# Side-chain changes in a minibinder against a bacterial guanylate cyclase

The surface that this minibinder covers on a guanylate cyclase from Gammaproteobacteria is built from several helices and neighboring loops. The helices present a largely hydrophobic patch, bordered by charged side chains and by loops whose backbone groups are available for hydrogen bonding.

Target sequence, possibly a single domain of the enzyme: MQGSIYTAFSDMIVEQMGMEQWNELIEQTKPPSHGIYTSGEQYQDSELINMVKALSIKTGIEIDQLIEKFGRYLFKKLYDTSPVDISTIDSLKSFLLAIDNLIHVEVKRLHPKAYLPTFEYETVDDNTLIMYYSSKRKLCHVSIGLIFGAADKFNEKVSIEHPECMHHGASRCKLVVTFEGQNE

Starting binder sequence: SRAKERALEALFEAFISRLVDIVERGRAGEDNRRINRDFMDLMEDIEDAIQELERDAKENPGNRELDERWVKRFRELQILAVVMYIAHLLF

A model of the two together, with the target as the first chain:
């Protein structure tokens, strides 16, 4: 993963738990980077995983839940540092479906041999979207977190069921997203 | 109006082709700092196109329907660029 991912994780820990907690994670896990991350540089996934494991032991929060929490924070951080403004998009569902249409219609028309990272979508009803994806890193819980982060930007509540996971031998992740309406 | 829409279609297709090129170069292992910069430059250039359309919609009410329709299309493409950038950071 690139250094900016680890900088975002550091920022989350410092913001939510303080600088001393971050220093303690580095002292306990002793990453090769020494907790110093340069944007654009590659670092081993084990540095993040080891810090999440140590944090899981300390807090009693499961590893997958911590990864989802980080994905939620990561979306906010990346959105806030991008030029993108989603205020002209009606909903989270419209946001997710717009991506699908661009990949499978617009991009495929111009570049029929292009390989973009693809989500495949299945509409069940007005309140439910099924998303399928596969990736080399099998980052299902980060993806779940990113969807929750996007929902936060739309001020919407969602629930996500994860019936199929590549970590358990499935060929792809299956996410069942239920749109539960606006937050109050 | 037809000439404007043809120009917007050409620009939209050029942005798609830039996005595909960036993604494919990133998968081929080109330097991350260059790829990350190219993603950010694409997002900024799309934003500039959106802001020009939004300005034109305010200044020229006769263009508003066309401009707002293309603002939505460019915004959706910009979001796809953000998603591809996030994927590049993680992988």
């Amino acid at each position: 993963m690139q250094g900016s991912i680890y900088t975002a994780f550091s920022d989350m820990i410092v913001e939510q738990m303080g600088m001393e907690q971050w220093n303690e994670l580095i002292e306990q896990t002793k990453p090769p980077s020494h907790g110093i991350y340069t944007s654009g540089e590659q670092y081993q996934d084990s540095e993040l995983i080891n810090m999440v494991k140590a944090l899981s032991i300390k807090t009693g929060i499961e590893i997958d839940q911590l990864i989802e929490k980080f994905g939620r924070y990561l979306f906010k951080k990346l959105y806030d540092t991008s030029p993108v403004d989603i205020s002209t998009i009606d909903s989270l569902k419209s946001f997710l479906l717009a991506i699908d249409n661009l990949i499978h219609v617009e991009v495929k028309r111009l570049h029929p041999k292009a390989y973009l990272p693809t989500f495949e979508y299945e509409t069940v009803d007005d309140n439910t979207l099924i998303m399928y994806y596969s990736s080399k890193r099998k980052l299902c819980h980060v993806s779940i977190g990113l969807i929750f982060g996007a929902a936060d930007k739309f001020n919407e509540k969602v629930s996500i069921e994860h019936p199929e996971c590549m970590h358990h031998g499935a060929s792809r992740c299956k996410l069942v997203v239920t749109f539960e309406g606006q937050n109050e | 109006s037809r000439a404007k829409e043809r120009a917007l279609e050409a620009l939209f297709e050029a942005f798609i082709s830039r996005l595909v090129d960036i993604v494919e170069r990133g998968r081929a292992g080109e330097d991350n700092r260059r790829i990350n910069r190219d993603f950010m430059d694409l997002m900024e250039d799309i934003e500039d196109a959106i802001q020009e359309l939004e300005r034109d919609a305010k200044e020229n009410p006769g263009n508003r329907e066309l401009d707002e329709r293309w603002v939505k299309r460019f915004r959706e493409l910009q979001i796809l660029a953000v998603v591809m950038y996030i994927a590049h950071l993680l992988f």

The binder has 91 residues and three helices. Helix 1 lies along the target from Glu106 to Leu116, helix 2 reaches the target's Gln2, Gly40 and Pro83, and helix 3 runs across the hydrophobic patch. The structures and binding outcomes described here are all computed rather than measured. Each variant makes one mutation in the binder and is compared with the baseline, the best design so far.

## E47M

Replacing Glu47 in helix 2 with methionine is expected to leave affinity about the same. The glutamate rests against the target's Pro83, whereas the methionine only grazes it. A nonpolar side chain might suit a proline ring, but this one makes little use of it, and the starting design remains the baseline.

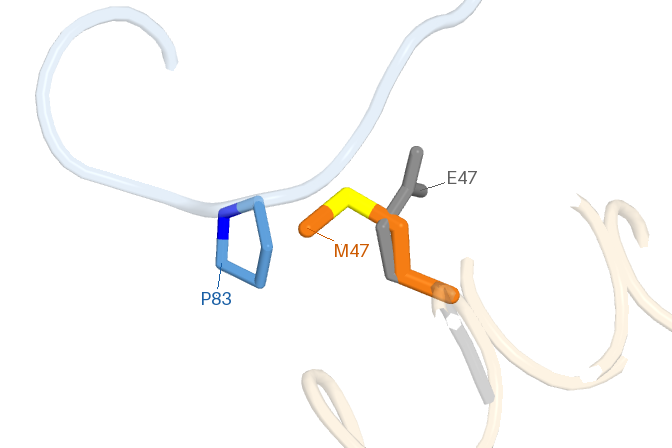
E47M beside target Pro83, with the old side chain in gray, the new one in orange and the target in blue. In every panel, a dashed line is a polar contact in that particular model; the description keeps to bonds found in a majority of the models.

## I16V

Shortening Ile16 in helix 1 to valine has no appreciable effect on predicted affinity. Both branched side chains meet the target's Val107 and Leu110, so the missing carbon appears dispensable. Elsewhere, binder Val83 gains contact with target Ile99. The baseline keeps isoleucine.

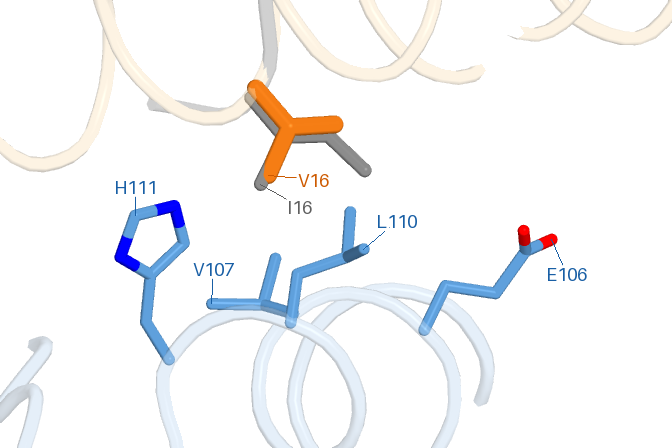
I16V with target Glu106, Val107, Leu110 and His111.

## V23M

The V23M variant, also in helix 1, is expected to bind about as well as the baseline. Valine sits against the target's Leu116, while the longer methionine brushes target Tyr115, Leu116 and Pro117 without settling on any of them. The mutation is set aside.

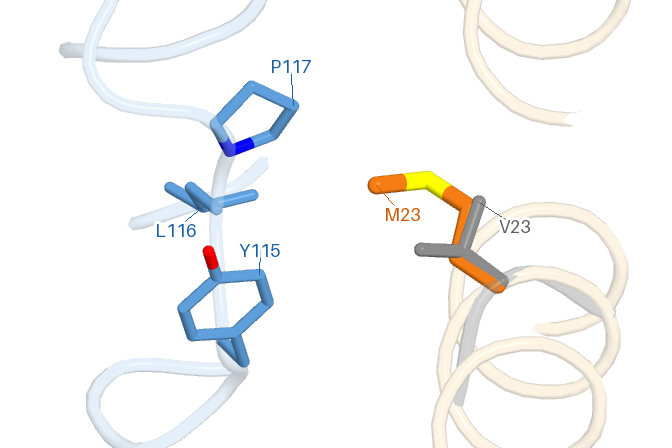
V23M with target Tyr115, Leu116 and Pro117.

## M84F

Predicted affinity holds steady when Met84 in helix 3 becomes phenylalanine. The ring keeps methionine's contacts with target Leu116 and Pro117 and also reaches Ile103. Among other shifts, binder Glu24 and Arg27 gain hydrogen bonds to target Tyr115, while binder Glu13 loses its salt bridge to target Arg109. The gains and losses may cancel, and methionine stays.

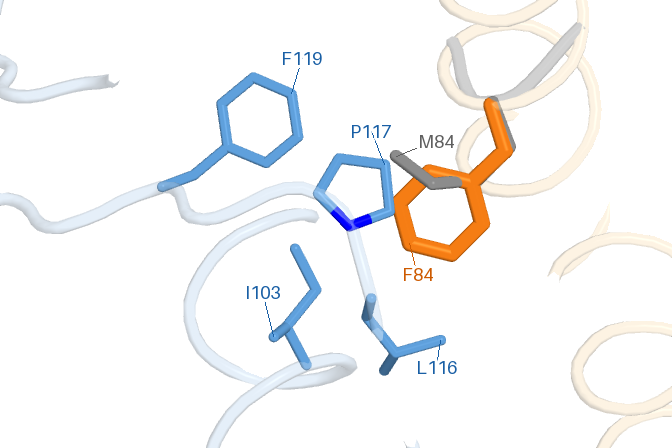
M84F among target Ile103, Leu116, Pro117 and Phe119.

## R75F

Changing Arg75 in helix 3 to phenylalanine is expected to reduce affinity. Arginine lies against the target's Asp85 and hydrogen bonds to its backbone. Phenylalanine touches more of that target loop, including Val84, Asp85, Ile86 and Ile89, but cannot donate the bond. A flexible, polar side chain probably suits this site better than a rigid ring, despite the ring's wider contact. Arginine is retained.

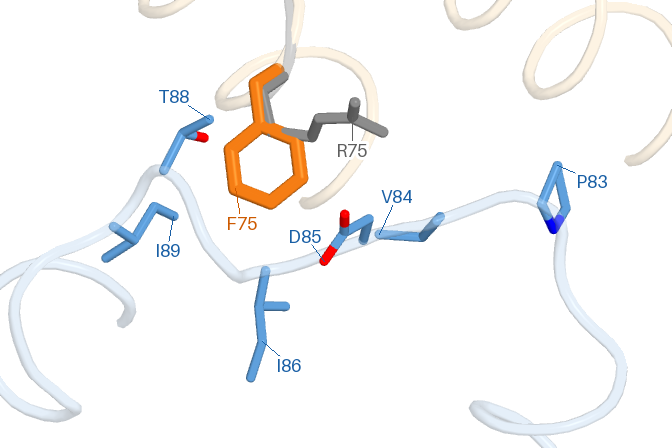
R75F beside target Pro83, Val84, Asp85, Ile86, Thr88 and Ile89.

## F91N

At the binder's C terminus, F91N is expected to enhance affinity. Phenylalanine leans on the target's Ser135, Arg137 and Leu139, and its backbone hydrogen bonds to Arg137. Asparagine gives up the packing, keeps that bond and adds another from its backbone to target Gln42. A smaller, polar residue may let the chain end settle among polar partners. This variant becomes the baseline.

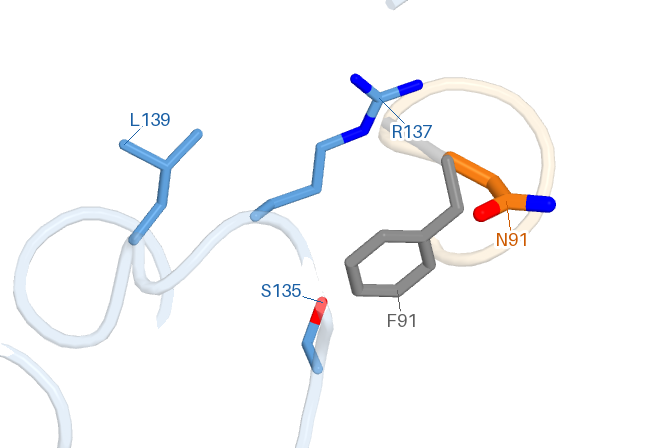
F91N with target Ser135, Arg137 and Leu139.

## E13D

The conservative E13D mutation in helix 1 is predicted to be neutral. Aspartate, like glutamate, forms a salt bridge with the target's Arg109 and touches its Leu110. Either acid seems long enough to reach the flexible arginine, and Glu13 remains in place.

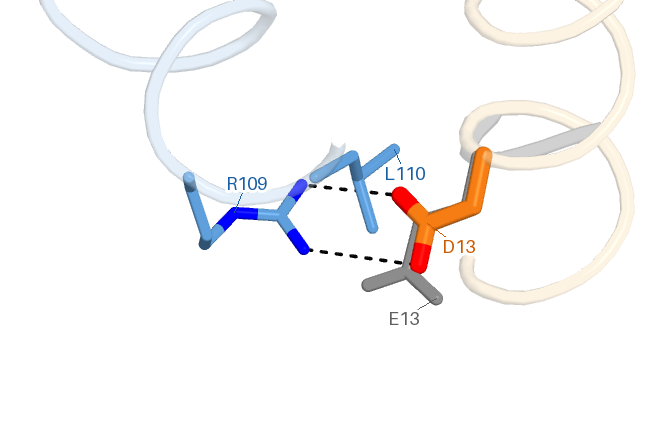
E13D opposite target Arg109 and Leu110.

## V82F

Enlarging Val82 in helix 3 to phenylalanine is expected to enhance affinity. Valine reaches only the target's Val84. The ring keeps that contact and extends to target Phe75, Leu78, Tyr79 and Ser82. These residues outline a mostly hydrophobic, partly aromatic pocket that valine apparently leaves underfilled, so the likely benefit is greater burial of nonpolar surface. V82F joins F91N in the baseline.

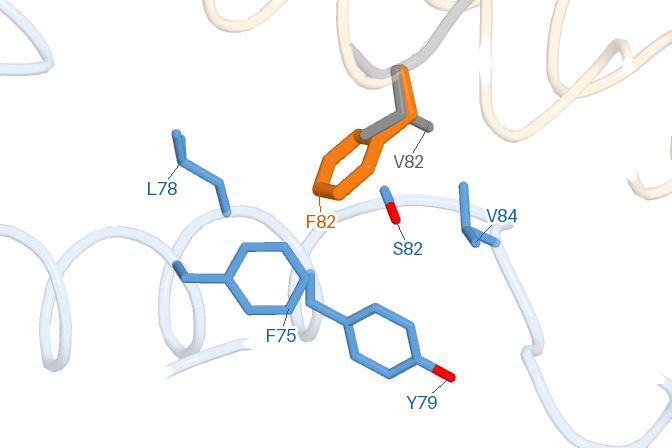
V82F among target Phe75, Leu78, Tyr79, Ser82 and Val84.

## E44Y

Tyrosine in place of Glu44 in helix 2 makes little difference to expected affinity. Both residues lie against the target's Pro83, which binder Glu47 also touches in the variant. Aromatic rings often stack well on proline, but this one finds no additional partner and is not carried forward.

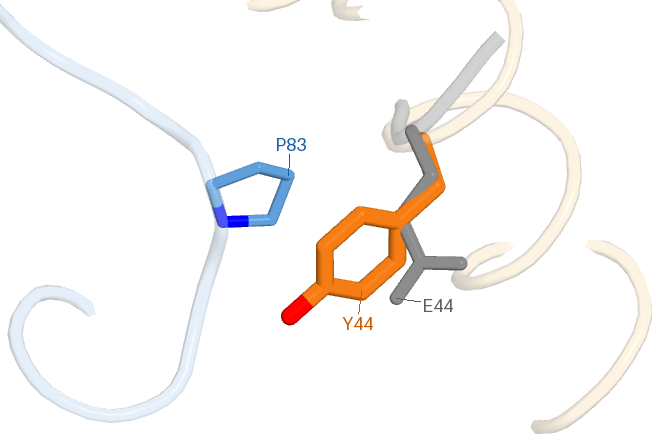
E44Y next to target Pro83.

## I79A

Trimming Ile79 in helix 3 to alanine is expected to enhance affinity. Isoleucine contacts the target's Ile89, Phe95 and Ile99, and alanine retains only Phe95. The gains appear elsewhere: binder Gln78 forms hydrogen bonds to the backbone of target Pro83 and Asp85, and binder Met40 meets target Ser82.

One plausible reading is that the bulky isoleucine holds the target loop away from the binder, and that removing it allows a closer fit. A mutation therefore has to be judged by its effect on neighboring residues as well as by its own contacts. The baseline now carries I79A, V82F and F91N.

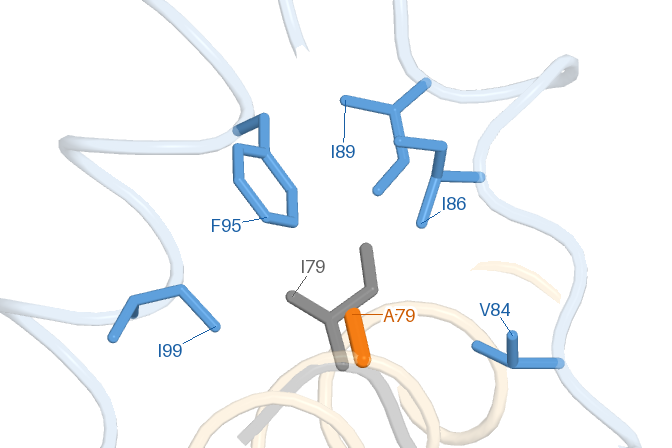
I79A with target Val84, Ile86, Ile89, Phe95 and Ile99.

## R27L

With R27L in helix 1, computed affinity is essentially unchanged. Leucine rests on the target's Tyr115 as arginine does, which suggests that the contact needs no positive charge. Binder Met84 loses its contact with target Pro117, and the mutation is not adopted.

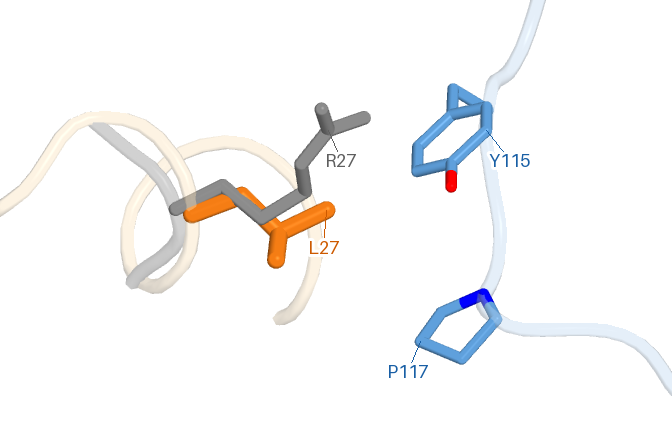
R27L near target Tyr115 and Pro117.

## R73H

Exchanging Arg73 in helix 3 for histidine is expected to neither enhance nor reduce affinity. Arginine forms a salt bridge with the target's Glu106, whereas histidine has no consistent partner on the target. Binder Ile16 also loses touch with Glu106. The bridge may contribute little overall, as is common when water competes for the charges. The baseline is unchanged.

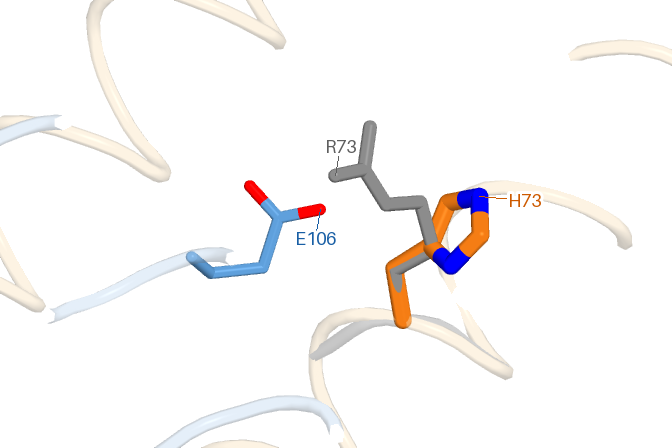
R73H with target Glu106.

## L89K

Near the end of helix 3, L89K leaves predicted affinity about level. Lysine preserves leucine's backbone hydrogen bond with target Gln2 and its contacts with target Gln2, Ile5 and Leu78, and it adds a hydrogen bond to target Ser4. Binder Met40, meanwhile, loses contact with target Pro83. Lysine's hydrocarbon stem can apparently stand in for leucine, but Leu89 is kept.

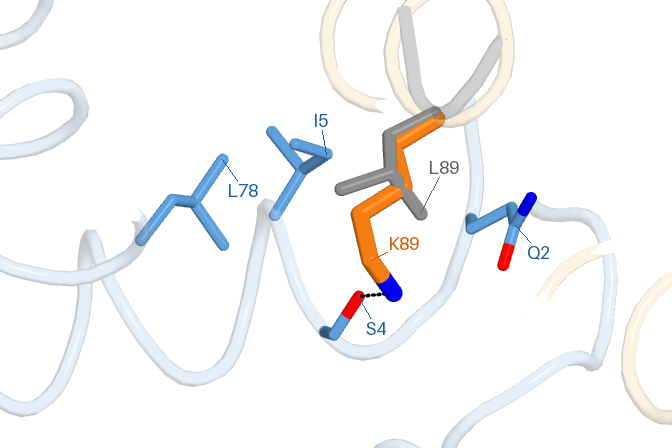
L89K among target Gln2, Ser4, Ile5 and Leu78.

## E76H

No clear change in affinity is expected from E76H in helix 3. Histidine keeps glutamate's contact with target Ala98 and adds target Ile89. Distant losses may offset this: the contact of binder Phe12 with target Glu106, the salt bridge from binder Glu13 to target Arg109, and the hydrogen bond from the binder's Leu90 backbone to target Arg137. Glutamate stays.

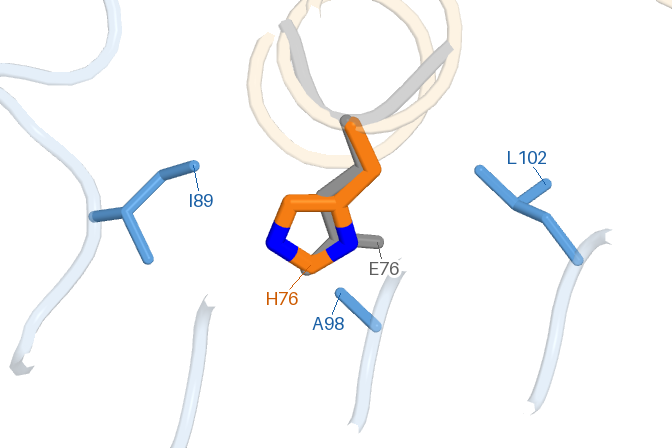
E76H with target Ile89, Ala98 and Leu102.

## S17N

The S17N variant in helix 1 roughly matches the baseline in predicted affinity. Serine and asparagine both hydrogen bond to the target's His111, so either polar group seems to serve. Binder Arg27 gains a bond to the backbone of target Tyr115, while binder Val20 parts from target Ala114. Serine is retained.

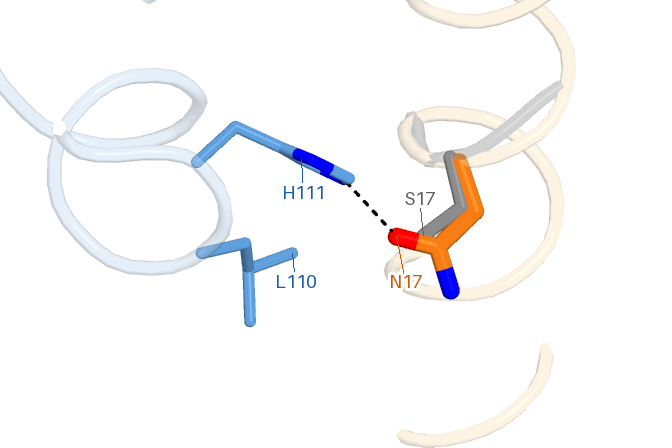
S17N beside target Leu110 and His111.

## R27Q

Substituting glutamine for Arg27 is expected to have little effect on affinity. Packing against target Tyr115 gives way to a hydrogen bond with its backbone, and binder Ile16 and Val20 lose contact with target Glu106 and Ala114, respectively. Together with R27L, this suggests a position that accepts charged, nonpolar and neutral polar residues alike. Arg27 stays in the baseline.

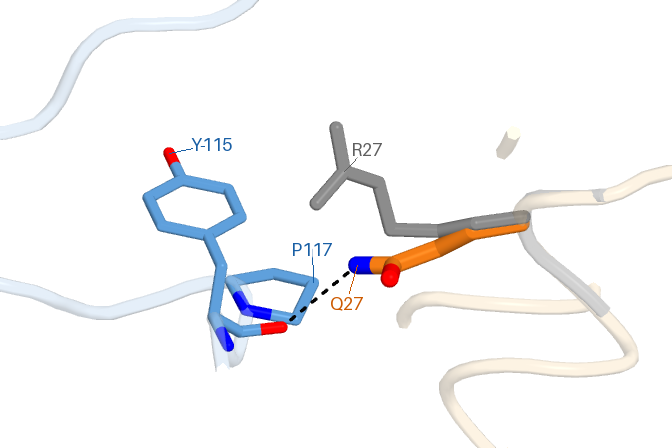
R27Q near target Tyr115 and Pro117.

## I16R

Placing arginine at binder position 16 yields about the same modelled affinity. It maintains isoleucine's contacts with target Val107 and Leu110 and turns the contact with target Glu106 into a salt bridge. Binder Arg75 also gains a bridge to target Asp85. However, binder Glu13 disengages from target Arg109 and Leu110, and binder Val20 from target Ala114. The exchange appears even, and I16R is not kept.

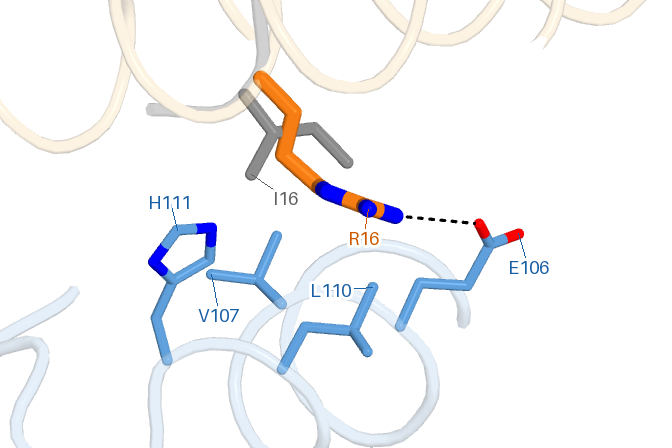
I16R with target Glu106, Val107, Leu110 and His111.

## I79A, V82F and F91N together

The best design in the series combines these three mutations and is expected to have far higher affinity than the starting binder. Its interface is predicted with confidence.

Final binder sequence: SRAKERALEALFEAFISRLVDIVERGRAGEDNRRINRDFMDLMEDIEDAIQELERDAKENPGNRELDERWVKRFRELQALAFVMYIAHLLN

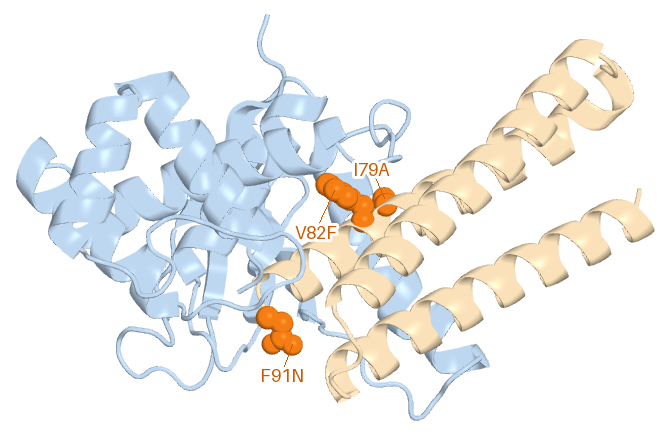
The final complex, with the target in pale blue, the binder in pale orange and the side chains of I79A, V82F and F91N as orange spheres.

## What this target wants from a binder

The predictions favor an interface carried by helix 3, with side chains sized to their surroundings. Binder position 82 favors an aromatic ring for the pocket at target Phe75, Leu78 and Tyr79. Position 79 favors a small residue, which may let binder Gln78 bond to the target's loop backbone, and position 91 favors polar asparagine over phenylalanine. Binder Leu80, Val83, Ile86 and Leu90 extend the hydrophobic face, while Asn36 and His88 hydrogen bond to target Gln2, although no variant tests these residues.

Helices 1 and 2 appear more permissive at the positions sampled, where new contacts or charge pairs bring no clear predicted gain. The choices to avoid, according to the models, are phenylalanine in place of the binder's Arg75 or at its C terminus, a bulky isoleucine at position 79, and a side chain too short to fill the pocket at position 82.